Mutating a nanobody against a Bradyrhizobium DUF6894 protein

The target is a DUF6894 family protein, or possibly one domain of it, from an unclassified Bradyrhizobium. The site spans a helical face bearing aromatic and acidic side chains, together with neighboring strands and loops.

Target sequence: MARYFFHSKNGKVTLDEEGLELADIDAVREEAYFFGRETVWATPVSEFWAGESQSVWVTDGPNATGETILRLELSATSSP

Starting nanobody sequence: EVQLVESGGGLVQAGGSLRLSCVASGITIRLRLMAWYRQPPGNERDWVATILREQTNYADSVKGRFTVSRDNAKNTLYLQMNSLEPEDTATYYCWDMRKGIWGQGTLVTVSS

Residues are numbered sequentially along each chain, without an antibody numbering scheme. All structures and outcomes here are computed, and none is measured. Each variant carries one nanobody mutation and is compared with the template, the best design so far, which is replaced only when a variant improves on it.

1. Is the L31W variant predicted to bind worse than the template? Yes, far worse. In CDR1, L31 rests against the target's F6. With tryptophan there is no reliable model of the complex, which suggests that the large ring system does not fit.

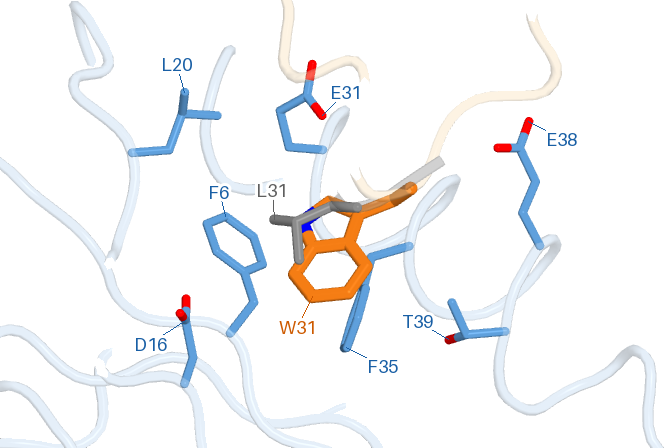
L31W near target F6, L20 and F35, with the old side chain gray, the new one orange and target residues blue. Only one of the repeated predictions is pictured each time, with dashes for its possible hydrogen bonds; the text follows the consensus of the predictions, so the two can differ.

2. Would the E54P variant be expected to outcompete the template? Plausibly not; they look evenly matched. This CDR2 position trades a salt bridge with target K12 for packing against target T14, while nearby contacts reshuffle. The salt bridge seems dispensable.

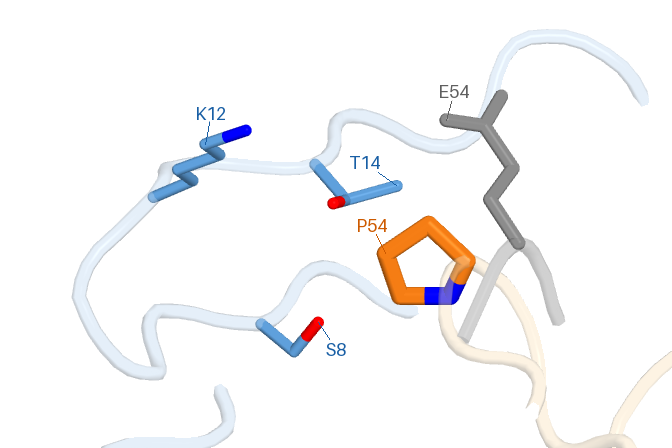
E54P with target S8, K12 and T14.

3. Does R98Y make the modelled binder stickier? No, less sticky. R98, in CDR3, forms salt bridges with target E31 and E38 and lies against F34. Tyrosine yields no dependable pose, perhaps because it has no positive charge to offer those glutamates.

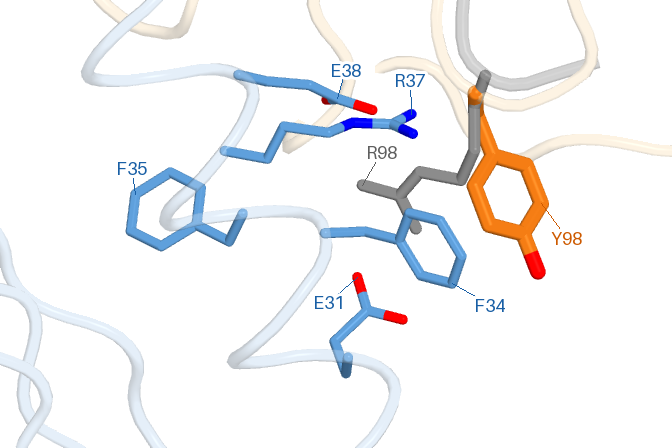
R98Y with target E31, F34 and E38.

4. Should we expect the L31F variant to be a better binder? No, it is predicted to bind worse. Phenylalanine keeps target F6 and also reaches D16, L20 and F35, while binder Q55 gains packing on target A42. The extra contacts do not explain the decline; as with tryptophan, an aromatic ring may crowd this spot.

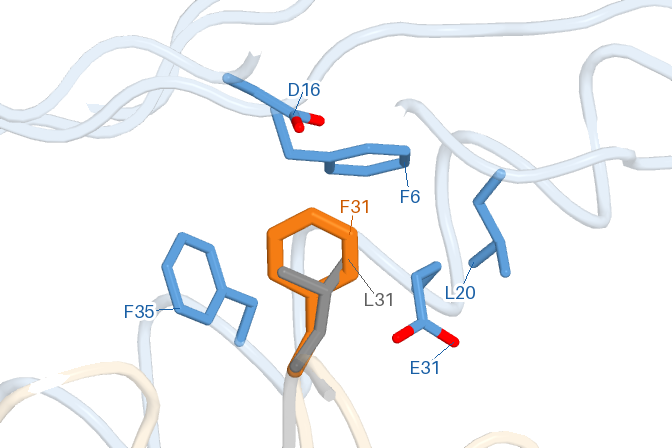
L31F with target F6, D16, L20 and F35.

5. Is predicted binding weaker with L52P? Yes, much weaker. L52, in CDR2, sits against target F35, E38, T39 and A42, and proline leaves the docking uncertain. Its ring probably cannot fill the same space and may distort the backbone.

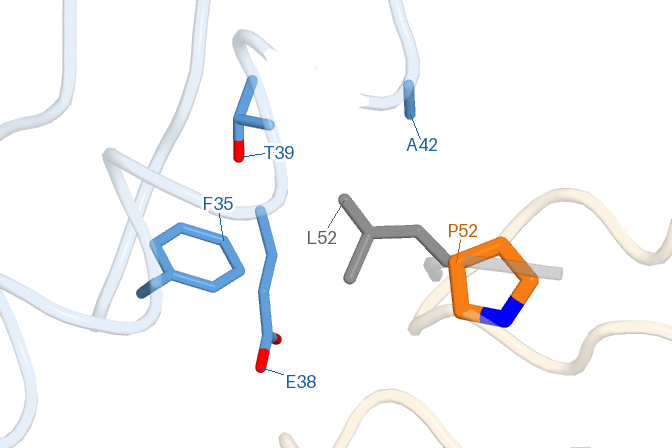
L52P with target F35, E38, T39 and A42.

6. Would the R32S variant beat the template for the target? No, it is predicted to lose badly. R32, in CDR1, only grazes target E38, yet serine gives no trustworthy complex. So slight a contact cannot account for this; arginine may support the loop or attract the acidic surface.

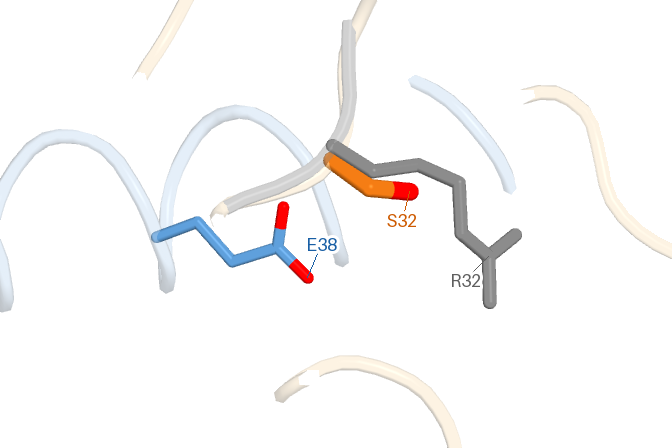
R32S with target E38.

7. Is L52I expected to make the binder stickier? Yes, stickier. Isoleucine holds on to target F35 and E38 but gives up T39 and A42, and binder L31 now meets target F35 too. Branching close to the backbone may suit this stretch of helix. L52I joins the template.

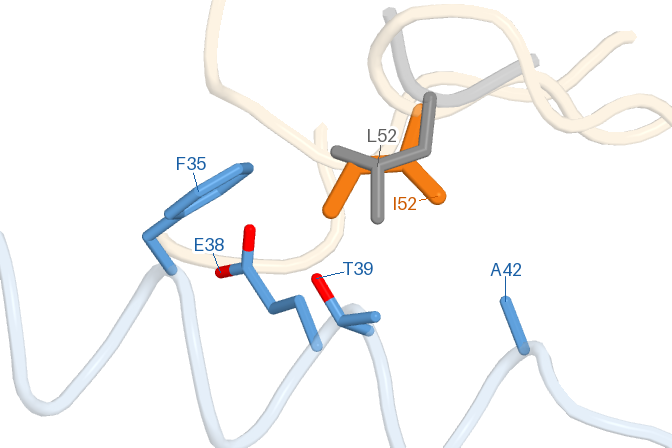
L52I with target F35, E38, T39 and A42.

8. Does the I52V variant count as a better binder? No, its predicted binding is worse. Where isoleucine packs against target F35 and E38, valine merely brushes E38, T39 and A42. It branches the same way but is a carbon shorter, apparently too short to reach F35.

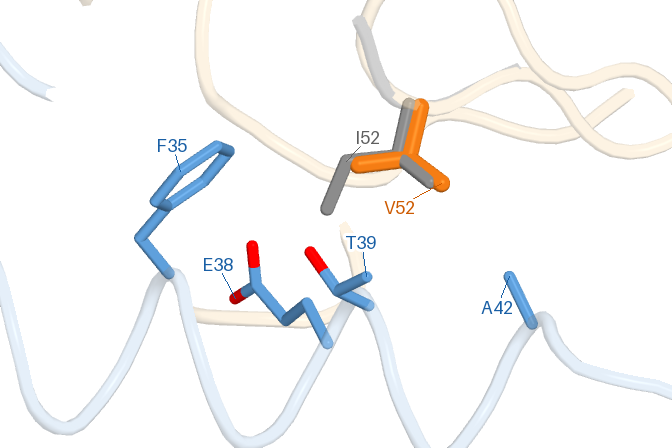
I52V with target F35, E38, T39 and A42.

9. Is the R30H variant worse at binding in the prediction? No, it is better. In CDR1, R30 forms salt bridges with target D16 and E18 and a hydrogen bond to the G19 backbone. Histidine instead hydrogen-bonds to D16 and keeps the packing on E18. Binder L31 gains contact with target E31, and framework N72 with target E18, so the compact ring may let its neighbors settle closer. R30H is carried forward.

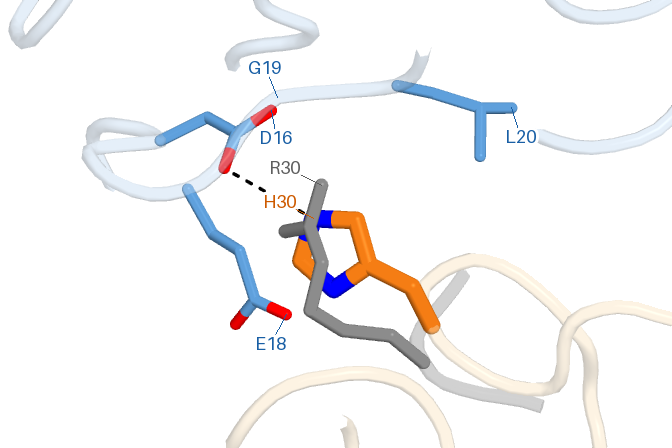
R30H with target D16, E18 and G19.

10. Would the L33K variant outcompete the template? No, plausibly it would lose by a wide margin. L33, in CDR1, nestles against target E38, W41 and A42, and its backbone hydrogen-bonds to E38. Lysine hardly reaches E38; binder Q55 and N57 also lose their hydrogen bonds to target A42, and binder M97 leaves target W41. A charge seems unwelcome on this largely nonpolar patch.

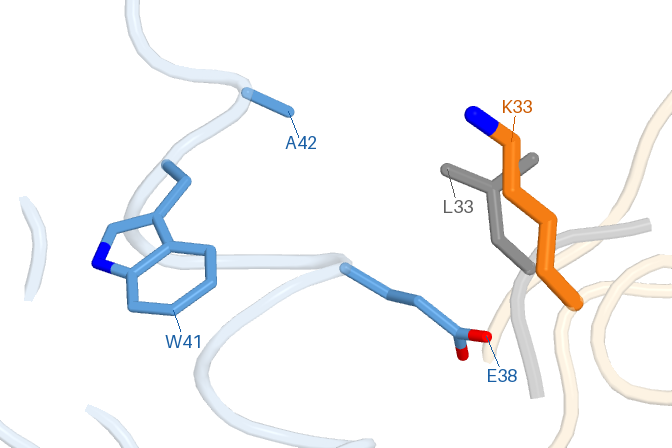
L33K with target E38, W41 and A42.

11. Does L33Y give a stickier binder in the model? No, a far less sticky one. The pose shifts, and tyrosine leaves leucine's patch to hydrogen-bond with target E31 and pack on F34 and F35. Binder R32 gains a salt bridge with target D16, but binder H30 loses target D16 and E18. The ring is probably too bulky for leucine's place.

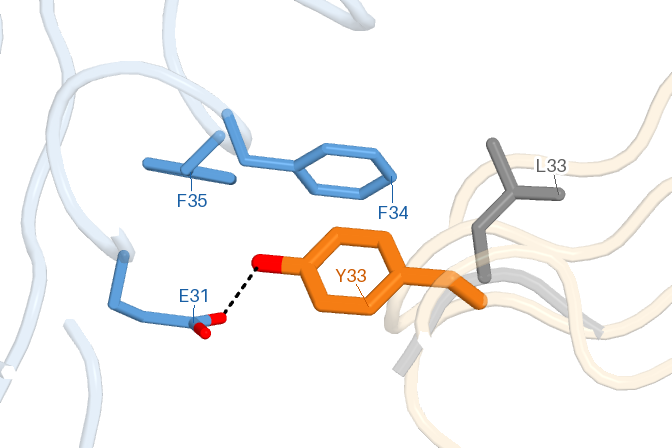
L33Y with target E31, F34 and F35, the old binder laid onto the new pose.

12. Can the H30Y variant be called a better binder? No, it is predicted to bind worse. Tyrosine keeps the hydrogen bond to target D16 and extends its packing from E18 to D16 and G19, but binder T28 loses target L20. The larger ring may push its own loop out of place.

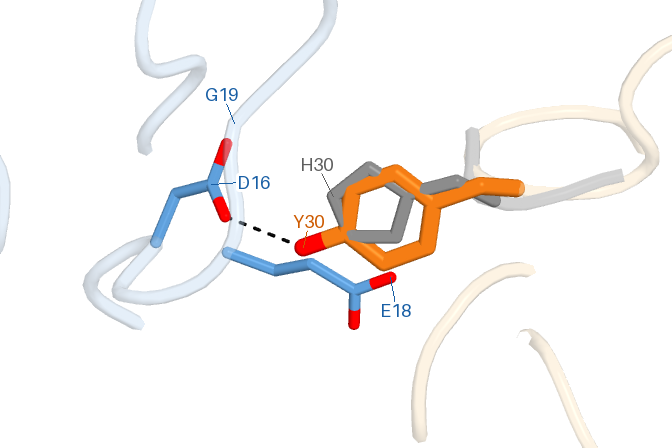
H30Y with target D16, E18 and G19.

13. Is the R98I variant expected to bind worse than the template? Yes, far worse. Isoleucine cannot reproduce arginine's salt bridges with target E31 and E38, and no convincing pose emerges. As with tyrosine, the missing charge is a likely cause.

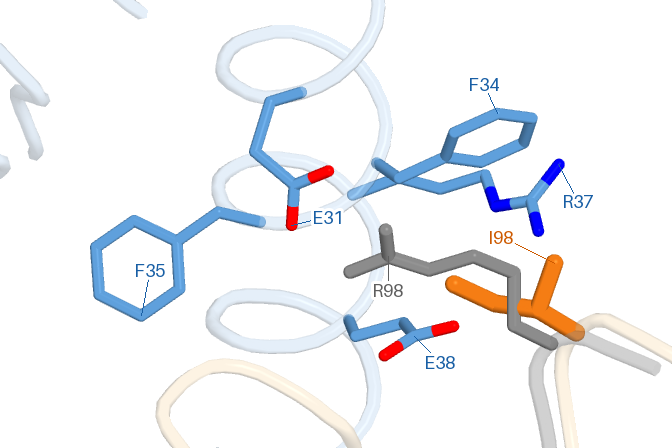
R98I with target E31, F34 and E38.

14. Would the R53M variant win against the template? Yes, plausibly it would. In this template, R53 of CDR2 hydrogen-bonds to the backbone of target F6, T14 and L15 and packs on D16 and F35. Methionine gives up those bonds but keeps the packing and extends it to T14. Binder L31, E54 and M97 gain contact with target L20, T14 and E38, respectively. A flexible, uncharged chain may be easier to bury beside F35. R53M enters the template.

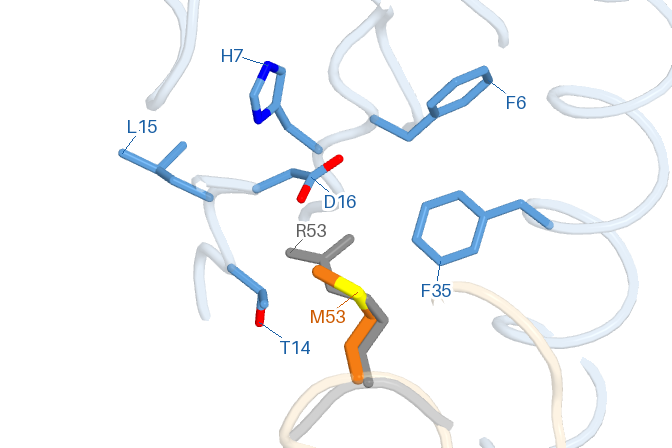
R53M with target F6, T14, L15, D16 and F35.

15. Does E54G make the predicted complex stickier? No, about equally sticky. E54 now leans on target T14, whereas glycine only skims K12 and T14. This side chain appears to contribute little, and the template keeps its glutamate.

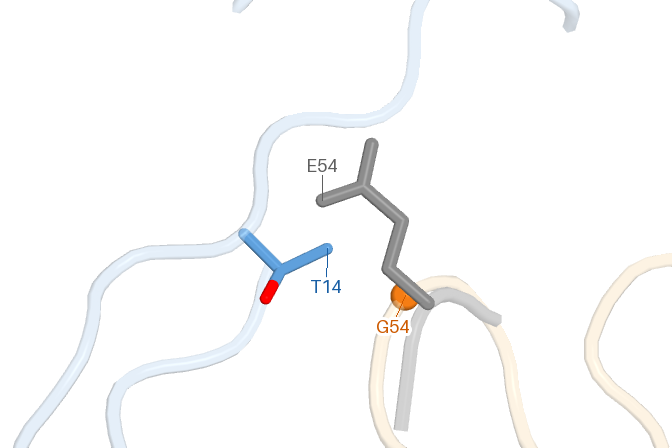
E54G with target T14.

16. Is the R98K variant a better binder? No, it is computed to bind worse. Lysine retains the salt bridge with target E31 and the packing on F34 but loses E38, although binder R32 now pairs with both glutamates. Charge alone seems insufficient; arginine's broad, forked tip may be what lets it span them.

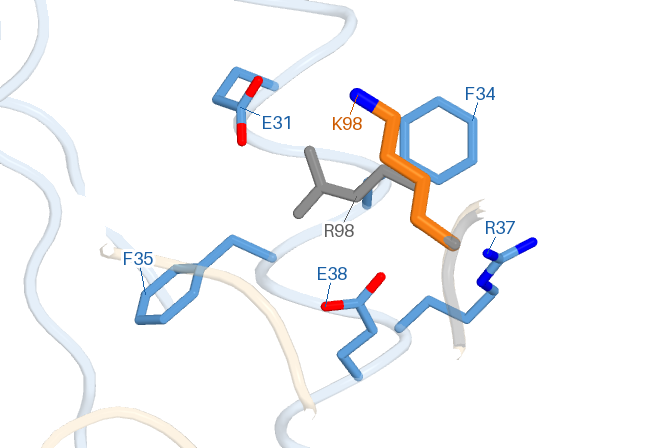
R98K with target E31, F34 and E38.

17. Does the E54A variant have worse predicted binding? No, it is comparable to the template. Glutamate's packing on target T14 fades to a faint touch with alanine. Together with proline and glycine, this points to a tolerant position.

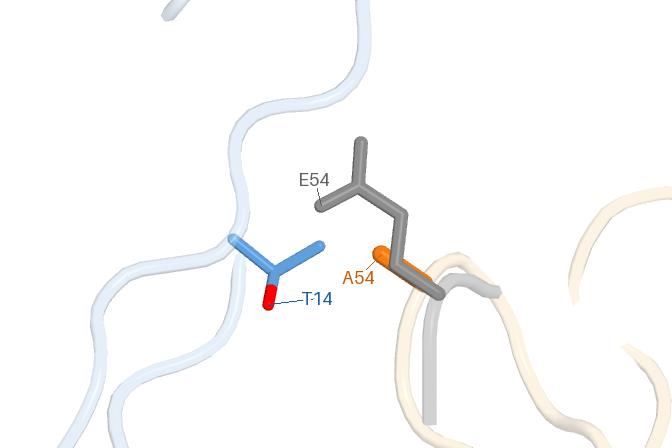
E54A with target T14.

18. Would the R32Q variant outcompete the template? No, the prediction has it losing heavily. Glutamine is longer than serine and still polar, yet it too gives no credible pose. Arginine's glancing contact with target E38 again explains little, though both replacements remove a positive charge near acidic residues.

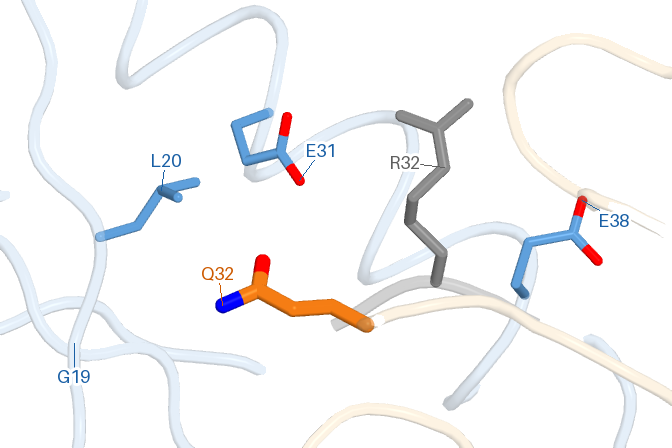
R32Q with target G19, L20, E31 and E38.

19. Is I52M predicted to make the binder stickier? No, less sticky. Methionine adds target T39 and A42 to isoleucine's F35 and E38, much as leucine did. However, binder E54 loses target T14, and binder N57 loses its hydrogen bond to target A42. The longer chain may displace the rest of CDR2.

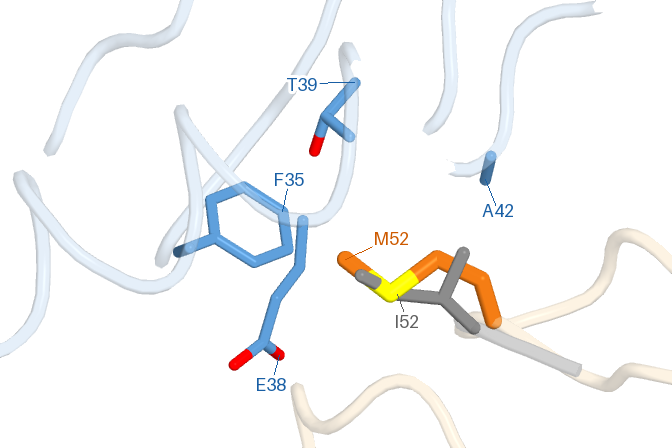
I52M with target F35, E38, T39 and A42.

The best design overall carries R30H, L52I and R53M. It is predicted to bind far better than the starting nanobody, and its interface is modelled with confidence.

Final nanobody sequence: EVQLVESGGGLVQAGGSLRLSCVASGITIHLRLMAWYRQPPGNERDWVATIIMEQTNYADSVKGRFTVSRDNAKNTLYLQMNSLEPEDTATYYCWDMRKGIWGQGTLVTVSS

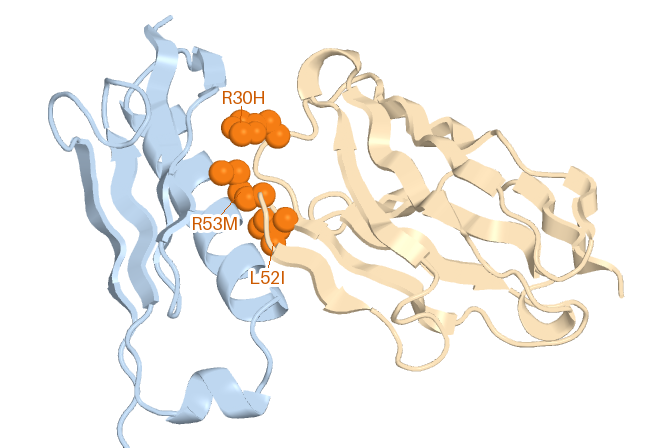
The final complex, with the target pale blue, the binder pale orange and side chains that differ from the start as orange spheres.

What does this target want from a binder? The predictions favor moderately sized nonpolar side chains along its helical face: binder L31 against target F6, L20 and F35, L33 against W41 and A42, I52 against F35 and E38, and M53 against T14 and F35. Binder M97 covers target W41, while Q55 and N57 hydrogen-bond to the backbone of target A42, though none of these was mutated.

For the acidic residues, the predictions favor arginine at binder position 98, spanning target E31 and E38, and histidine at 30, beside target D16 and E18. They also favor keeping R32 despite its slight contact. Binder position 54 accepts every replacement tried.

They argue against aromatic rings at binder positions 31 and 33, lysine at 33, tyrosine at 30, proline, valine or methionine at 52, and replacing R32 or R98. Across these models, a side chain's fit appears to matter more than how many target residues it touches.